# An antibody Fv against a Microbacteriaceae phosphoribosylglycinamide formyltransferase

The target, possibly a single domain of this enzyme, had the sequence: MDPWHPLVERVRAVCLELPEAVEVEAWGRPTFRAAKPIFVHVSASMERPLSIVLKTDPVEHLALVQDDRFFGPPYYDRDHWVGVDLDRPETDWALIAELIETSYRQVANRRQLTALDAMRPEHAGP

The starting heavy and light variable domains were: VH: QVQLQQSGAELVKPGASVKLSCKASGYTFTIYIDYWVKQRPGQGLEWIGEIIASIDKENFNEKFKSKATLTVDKSSSTAYMQLSSLTSEDSAVYYCTRLGSKVYWGQGTLVTVSA VL: DIQMTQSPASLSVSVGETVTITCRASENILDALAWYQQKQGKSPQLLVYAASKLADGVPSRFSGSGSGTQYSLKINSLQSEDFGSYYCQHYFLDRSTFGGGTKLEIK

Predicted starting complex, target first:
């Protein structure tokens, strides 16, 4: 898998705008971490040449795994991870960006969330 | 091109702690993962946990969460693992590794816990 | 955690034979799988990563295959330096588990 593939670059741009997000390469695969926890994992396999795996909002997870735009590793479903193929003409990048931010919010600490909310004034807490 | 040199063998008493070191030399990257592996004599490999050097954050195999502490000294490119409350079950060879685009392994440190 | 079931535990074979070692993951690991060789008294050495990619300097008689939950390491035309122990490892997301290992012995 080419870590400089245009689709990977697009994912990287969205991920790295988030507070204290870092890219860590391991085993030839980019991962994006909210410091410690992964929130996006770039994957390549024979069945799915270019995909990402991200953590979903638990309330919405079941609906996402029923949508054929997404796939689930069967046993990682309990942790609310979902996969999405990027190399498709129908890919909705506005949705992908929203899911990436949602994934970040599932794993980020309180300080990071506060920083993100400051970047998103309409999300400022009470 | 990266070489990992681990500290020497340790002979320690039950209940003590030990701190193992792993110094990298050669060209190194600013963002990398160090992880540690346990191997008891005649047994297989067990993943202990990892630390991301640039962020100094740990992630552990749950089995080792209360046993091991991982740290990094970035200025010396040295990773450390402290093992606490040692028992005979902790007698093993401990390997450090460094991940990036390649995987580097240290030579291992033998820890023997003996009364 | 994802469990890795490696088989066989040991294998007695002759130089020149072809060997296949298997690993089964308890969950789909999306090809996040490595194979290692460990000779007695030495550190493990990476053979294969991403299920099928050979690490630098590894002879082409080694090959990895599989997807989903089922993976294999194949050694064609076994050489005398290939005897030792072999381990699979998943590295899906931020966790890792090794298989139980396979000891490859001279017959």
């Amino acid at each position: 898998m080419d870590p400089w593939h245009p689709l990977v670059e697009r994912v990287r741009a969205v991920c790295l705008e988030l507070p204290e997000a870092v890219e860590v390469e391991a085993w030839g695969r980019p991962t994006f971490r909210a410091a410690k926890p992964i929130f996006v994992h770039v994957s390549a396999s024979m069945e799915r040449p270019l995909s990402i795996v991200l953590k979903t909002d638990p309330v919405e997870h079941l609906a996402l795994v029923q949508d054929d735009r997404f796939f689930g590793p069967p046993y990682y479903d309990r942790d609310h991870w979902v996969g999405v193929d990027l190399d498709r003409p129908e890919t909705d990048w506005a949705l992908i960006a929203e899911l990436i931010e949602t994934s970040y919010r599932q794993v980020a600490n309180r300080r990071q969330l506060t920083a993100l909310d400051a970047m998103r004034p309409e999300h400022a807490g009470p | 091109q990266v070489q990992l040199q681990q500290s020497g063998a340790e002979l320690v008493k039950p209940g003590a702690s030990v701190k193992l070191s792993c110094k990298a030399s050669g060209y190194t990257f600013t963002i990398y993962i160090d992880y540690w592996v346990k191997q008891r004599p005649g047994q297989g490999l067990e993943w202990i946990g990892e630390i991301i050097a640039s962020i100094d954050k740990e992630n552990f195999n749950e089995k080792f969460k209360s046993k091991a502490t991982l740290t990094v000294d970035k200025s010396s490119s040295t990773a450390y693992m402290q093992l606490s409350s040692l028992t005979s079950e902790d007698s093993a060879v401990y390997y450090c590794t460094r991940l990036g685009s390649k995987v580097y392994w240290g030579q291992g440190t033998l820890v023997t816990v003996s009364a | 955690d994802i469990q890795m079931t490696q088989s066989p535990a040991s294998l007695s074979v002759s130089v020149g034979e072809t060997v296949t070692i298997t690993c089964r993951a308890s969950e789909n690991i999306l090809d996040a799988l490595a194979w290692y060789q460990q000779k007695q008294g030495k550190s493990p050495q990476l053979l294969v990563y991403a299920a099928s990619k050979l690490a630098d300097g590894v002879p082409s008689r080694f090959s990895g295959s599989g997807s989903g939950t089922q993976y294999s390491l194949k050694i064609n035309s076994l050489q005398s330096e290939d005897f030792g122990s072999y381990y699979c490892q998943h590295y899906f997301l931020d966790r890792s588990t090794f298989g139980g290992g396979t000891k490859l012995e001279i017959k």

The site combined strands and loops. Target Trp27 sat among side chains from both antibody chains. The heavy chain covered target Val24, Arg33 and Lys36, while the light chain reached across target His41, Val53 and Trp81 to Phe71, Tyr75 and Tyr76.

Every structure and effect here was predicted, and no binding was measured. Residues are numbered sequentially along each chain, without an antibody numbering scheme. Each mutant was built on the running best and compared with it.

## The light-chain loops and heavy CDR-H3

Light E27F was predicted to destabilize the complex severely. Glu27, in CDR-L1, had rested against target Tyr75 and Tyr76. A phenyl ring might seem a natural neighbour for tyrosines, but the mutant could not be placed on the target with confidence. Perhaps this spot needed a flexible, polar side chain. Glutamate stayed.

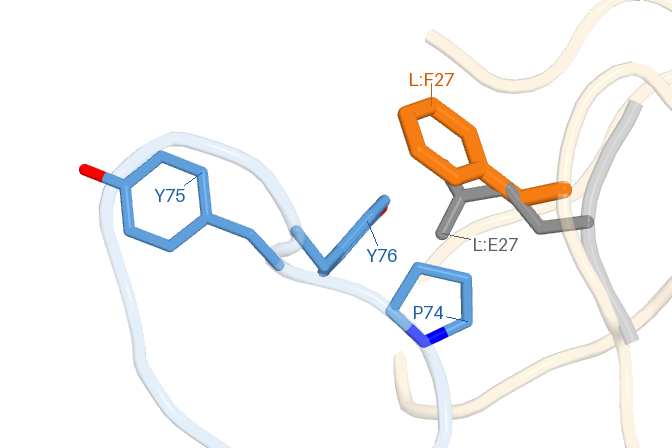
Light E27F beside target Pro74, Tyr75 and Tyr76, with the old side chain gray, the new one orange and target residues blue. Here and below, any dashes link polar atoms that lie close in one sampled model; the discussion ignores those that don't recur across predictions.

With heavy L99K + light N28G, computed binding went down sharply. Heavy Leu99 had lain against target Ala26 and Trp27, while light Asn28 only grazed target Pro73 and Pro74. No reliable binding mode emerged. Lysine may have brought a charge into a hydrophobic contact, or glycine may have loosened CDR-L1, but the effects could not be separated. Neither replacement was kept.

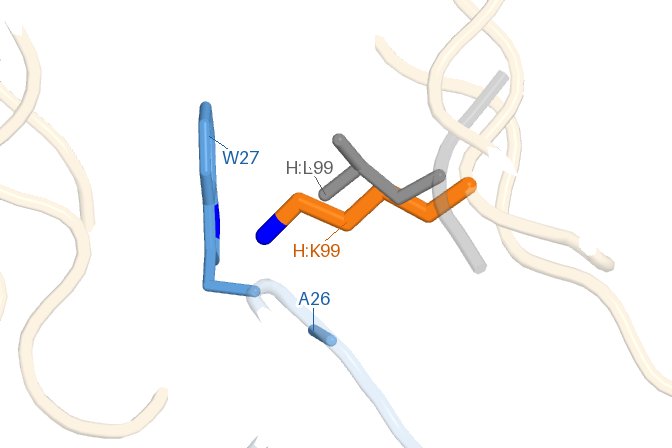
Heavy L99K, laid onto the earlier design's pose, with target Ala26 and Trp27.

Light F92L was predicted to be harmless, though no improvement. In CDR-L3, Phe92 had contacted target His41, Val53 and Tyr76. Leucine held on to His41 and Tyr76, while neighbouring light Leu93 took over Val53 and made a backbone hydrogen bond to His41. Light Tyr36 also gained a hydrogen bond to target Trp27, and heavy Glu58 lost its bond to target Lys36. These shifts apparently balanced, and the starting design remained the running best.

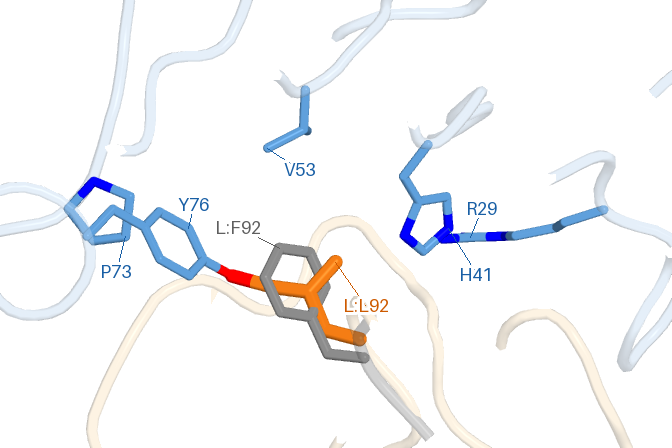
Light F92L with target Arg29, His41, Val53, Pro73 and Tyr76.

Light L30A was a far poorer predicted binder. Leu30, in CDR-L1, had leaned on target Phe71, and with alanine there the antibody found no dependable position. A methyl group was probably too short to maintain that hydrophobic contact, so leucine was retained.

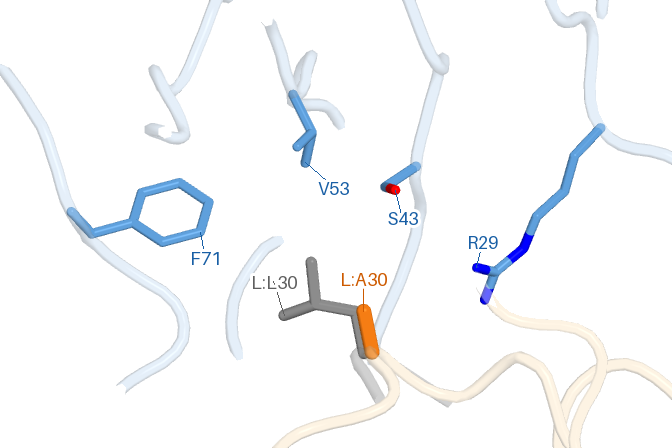
Light L30A, laid onto the earlier design's pose, with target Arg29, Ser43, Val53 and Phe71.

## Heavy CDR-H2 and the loops around target Trp27 and His41

Computed binding went up with heavy K57Y. Lys57 had lain alongside target Lys36, one positive side chain next to another. Tyrosine contacted both Lys36 and Arg33 of the target, and the backbone of heavy Asp56 gained a hydrogen bond to Lys36. An uncharged aromatic ring plausibly suited these long, basic side chains better.

The gain came even though heavy Glu50 lost its salt bridge to target Arg33, and heavy Ile52 and Ile55 lost touch with target Arg33 and Ala35, respectively. This mutant became the running best.

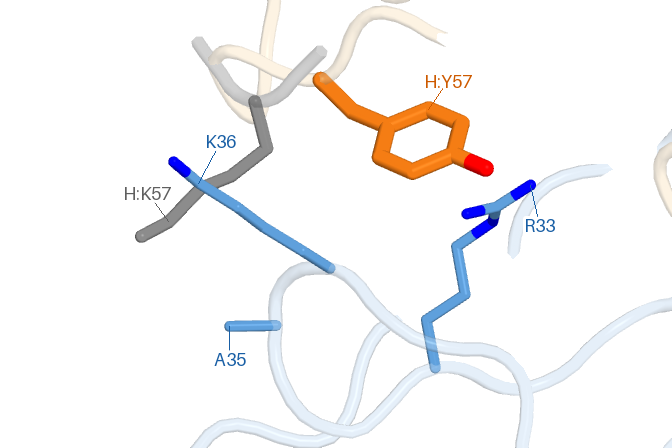
Heavy K57Y with target Arg33, Ala35 and Lys36.

Heavy E58T + G100N was predicted to be harmful. Position 58 made no lasting target contact as either glutamate or threonine. In CDR-H3, Gly100 had formed a backbone-to-backbone hydrogen bond with target Trp27, and asparagine extended that pairing to target Gly28. Heavy Tyr35 and Ile52 gained contacts with target Trp27 and Val24, but heavy Tyr57 left target Arg33 and light Leu46 left Trp27. Those losses may have mattered more, although neither replacement could be blamed individually. The pair was dropped.

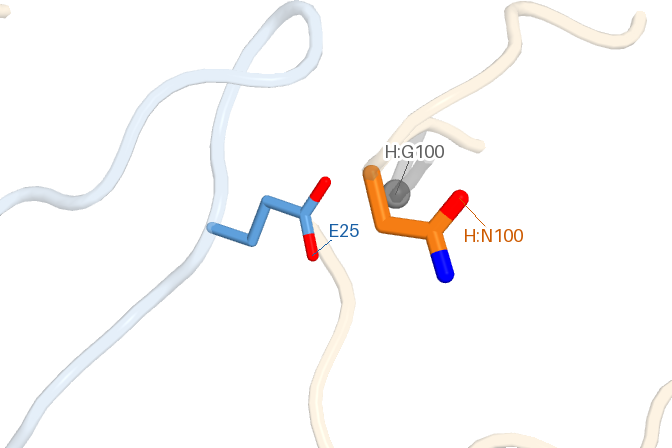
Heavy G100N with target Glu25.

Light F92L, now tested alongside heavy Tyr57, was predicted to destabilize the complex. In this background Phe92 had touched target His41 and Pro74. Leucine kept Pro74 and reached Tyr76 but gave up His41, and light Leu46 slipped off target Trp27. Earlier, the same replacement had preserved the His41 contact, which may explain why it had been neutral then. Phenylalanine stayed.

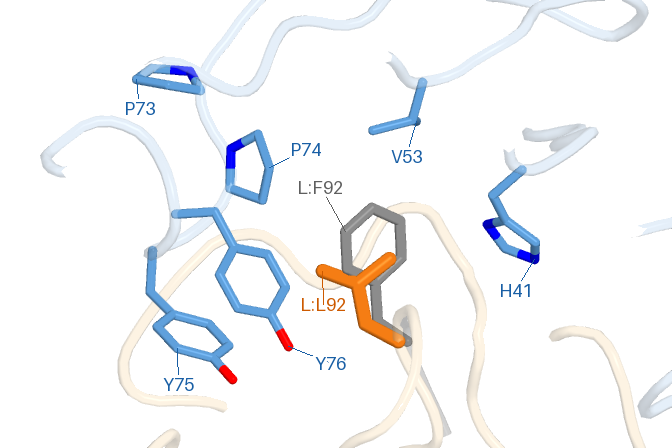
Light F92L with target His41, Val53, Pro73, Pro74, Tyr75 and Tyr76.

Heavy D56W made a much poorer predicted binder. The backbone bond from Asp56 to target Lys36 disappeared, and the large indole only brushed target Ala35. Heavy Ile52 and Ile55 moved against target Arg33, with Ile55 also reaching Val22, while heavy Tyr57 lost Arg33 and heavy Gly100 lost its bond to target Trp27. The extra bulk seemed to have disturbed the heavy chain's fit, and aspartate was kept.

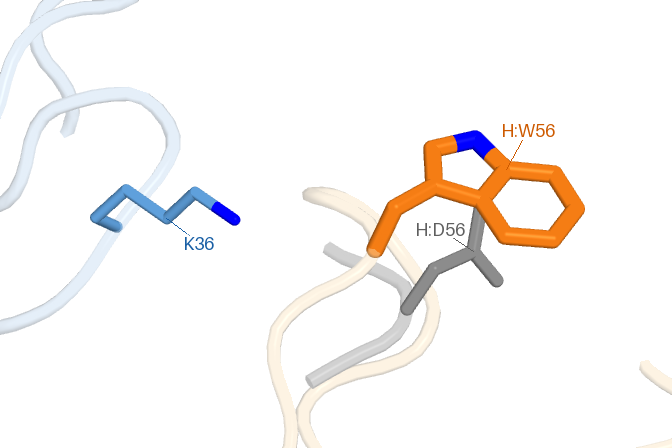
Heavy D56W with target Lys36.

## The CDR1 loops of both chains

Light D31N lowered computed binding. Asp31 had sat against target Ser45 and hydrogen-bonded to the backbone of Met46. Asparagine stayed against Ser45 and bonded to it instead. Light Leu30 gained target Val53, while light Leu46 lost target Trp27. The side chains are nearly equal in size, so the missing charge or altered hydrogen bonding was the likelier cause. The replacement was not adopted.

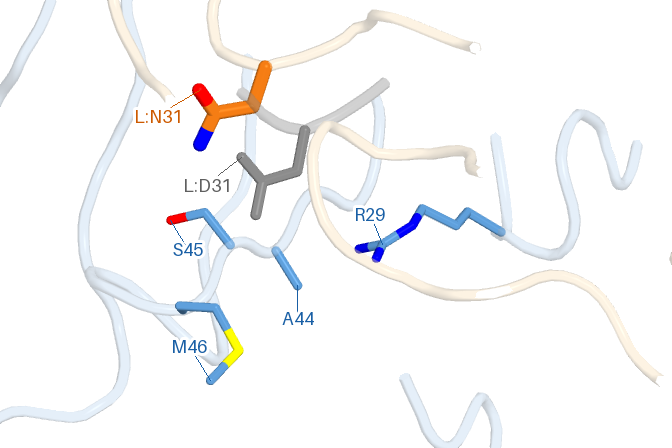
Light D31N with target Arg29, Ala44, Ser45 and Met46.

Heavy I31T + G100N was predicted to stabilize the complex. Ile31 had rested on target Val24, which threonine scarcely reached, but heavy Ile52 now contacted that valine and heavy Ile33 added target Ala26. Asn100 again paired its backbone with target Trp27 and Gly28, and light Leu46 again lost Trp27.

Unlike the earlier mutant containing G100N, this one kept heavy Tyr57 on target Arg33. The extended backbone pairing may have contributed, but G100N was never tested alone, so the credit belonged to the pair. Both replacements joined the running best.

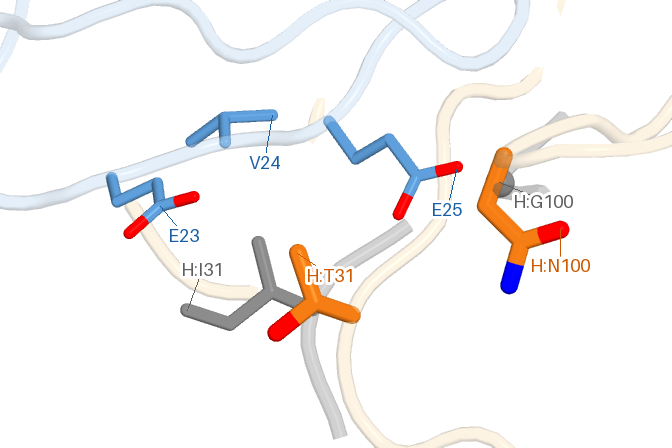
Heavy I31T + G100N with target Glu23, Val24 and Glu25.

Heavy I33R left computed binding about level. Ile33 had covered target Val24 and Ala26. Arginine kept Ala26 and hydrogen-bonded to the backbone of target Glu25, but brought its charge close to the target's own Arg33. Light Asp94 gained a salt bridge to that target arginine and light Leu93 reached target Val53, while heavy Asn100 lost its backbone pairing. Gains and losses appeared to cancel, and isoleucine stayed.

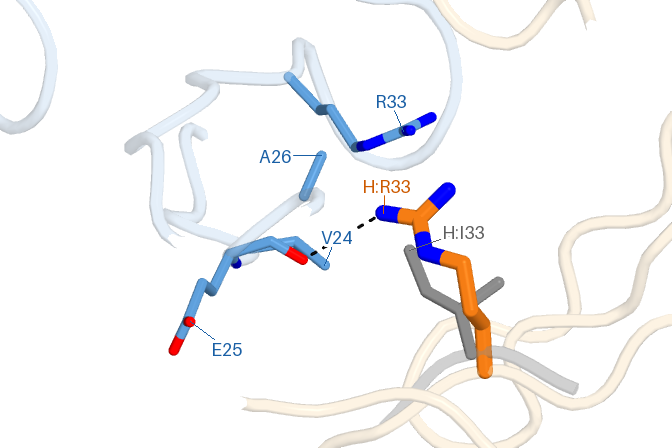
Heavy I33R with target Val24, Glu25, Ala26 and Arg33.

Light A32W was predicted to be harmful. Ala32 had made only glancing contact with target Arg29, whereas tryptophan touched target Trp27, Arg29 and His41 and hydrogen-bonded to Ser43. Light Leu30 also gained target Pro73 and Pro74, and light Asp94 formed the salt bridge to target Arg33. These added contacts did not explain the decline, although crowding was one possibility. Alanine was retained.

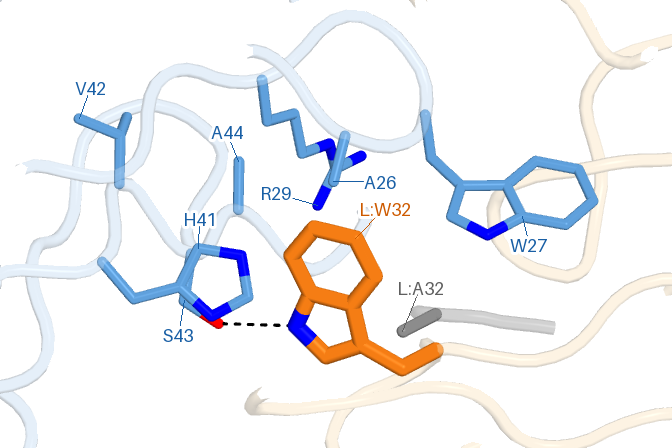
Light A32W with target Ala26, Trp27, Arg29, His41, Val42, Ser43 and Ala44.

## The hydrophobic contacts at target Val24, Trp27 and Phe71

Computed binding fell steeply with heavy I52L. Ile52 had sat against target Val24, and leucine hardly touched it. Heavy Ile33 lost target Ala26, heavy Asp56 lost its bond to target Lys36, and heavy Asn100 lost its bond to target Trp27. New polar contacts from heavy Glu50 and Tyr57 to target Arg33, and one from heavy Ile55 to target Val22, did not compensate. Since the two side chains are isomers, the position of the branch probably mattered. Isoleucine remained.

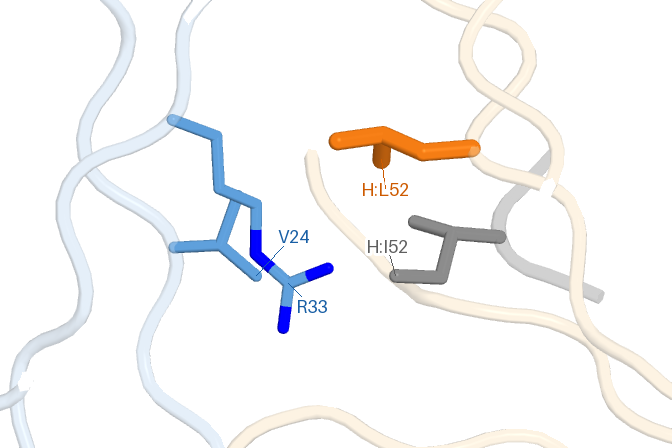
Heavy I52L with target Val24 and Arg33.

Light Y91V was a poorer predicted binder. Both tyrosine and valine contacted target Trp27, but in the mutant light Ala34 no longer did. Light Leu30 gained target Pro73 and Pro74, and the salt bridge from light Asp94 to target Arg33 reappeared. The broad aromatic ring likely enclosed the tryptophan better than a short, branched side chain could, and it was kept.

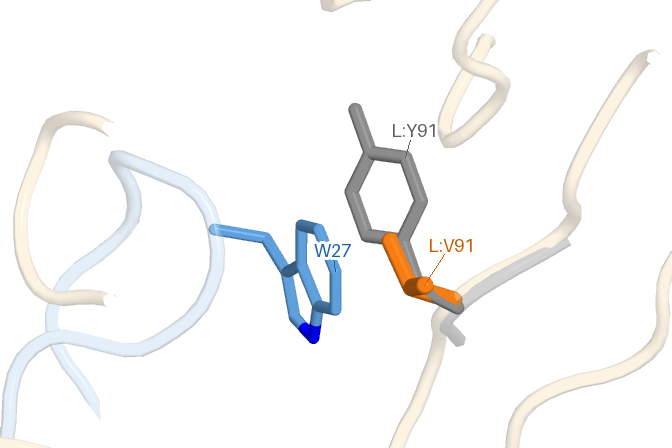
Light Y91V with target Trp27.

Light L30I was predicted to be helpful. Where leucine had contacted target Phe71, isoleucine also reached Val53, Gly72 and Val82. Light Glu27 gained a hydrogen bond to the backbone of target Tyr76, light Asn28 settled against target Gly72, and light Ala50 met target Ala44. Light Asp31 lost its bond to target Met46. Taken with the alanine result, this suggested a hydrophobic recess that needed filling and suited the shape of isoleucine. The replacement was carried forward.

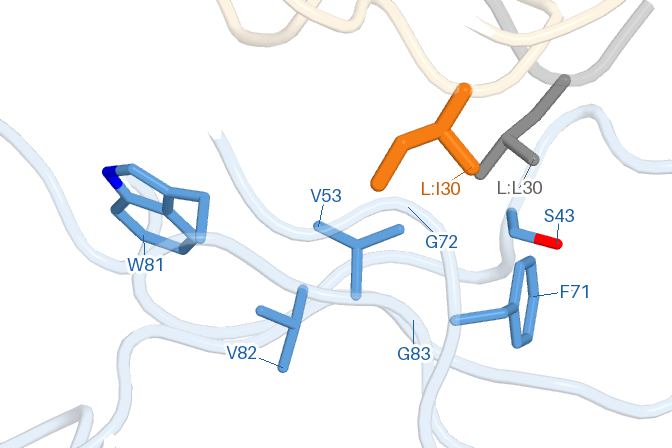
Light L30I with target Ser43, Val53, Phe71, Gly72, Trp81, Val82 and Gly83.

## The whole interface

The best design overall carried heavy I31T + K57Y + G100N and light L30I. It was a far better predicted binder than the starting design, with a confidently modelled interface.

Its sequences were: VH: QVQLQQSGAELVKPGASVKLSCKASGYTFTTYIDYWVKQRPGQGLEWIGEIIASIDYENFNEKFKSKATLTVDKSSSTAYMQLSSLTSEDSAVYYCTRLNSKVYWGQGTLVTVSA VL: DIQMTQSPASLSVSVGETVTITCRASENIIDALAWYQQKQGKSPQLLVYAASKLADGVPSRFSGSGSGTQYSLKINSLQSEDFGSYYCQHYFLDRSTFGGGTKLEIK

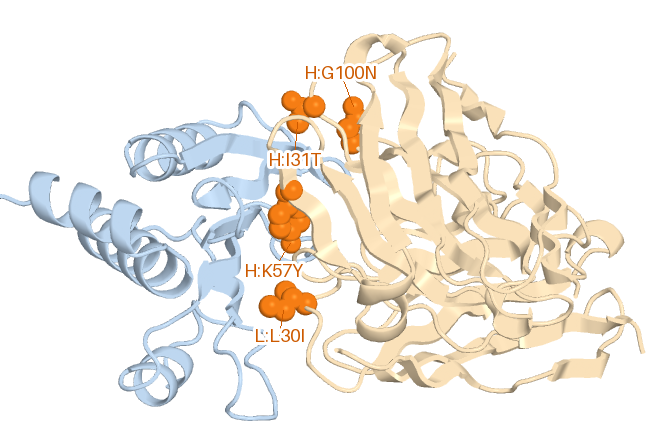
The whole final complex, with the target pale blue, the binder pale orange and side chains that differ from the start as orange spheres.

Around target Trp27, the predictions favored a largely hydrophobic enclosure that included heavy Leu99 and an aromatic ring at light 91. Heavy Asn100, introduced together with Thr31, supplied backbone pairing to target Trp27 and Gly28. Isoleucine was preferred over leucine both at heavy 52, against target Val24, and at light 30, against target Val53, Phe71 and Val82.

Near target Arg33 and Lys36, the predictions favored tyrosine at heavy 57 and a compact aspartate at heavy 56. On the light chain, they favored Glu27 by target Tyr75 and Tyr76, Asp31 by target Ser45, and Phe92, which finished against target Val53 and Trp81.

They argued against large aromatics at light 27, light 32 and heavy 56, and against shrinking light 30 or 91. Extra contacts alone were a poor guide: none of the mutants that gained a salt bridge to target Arg33 was a better predicted binder.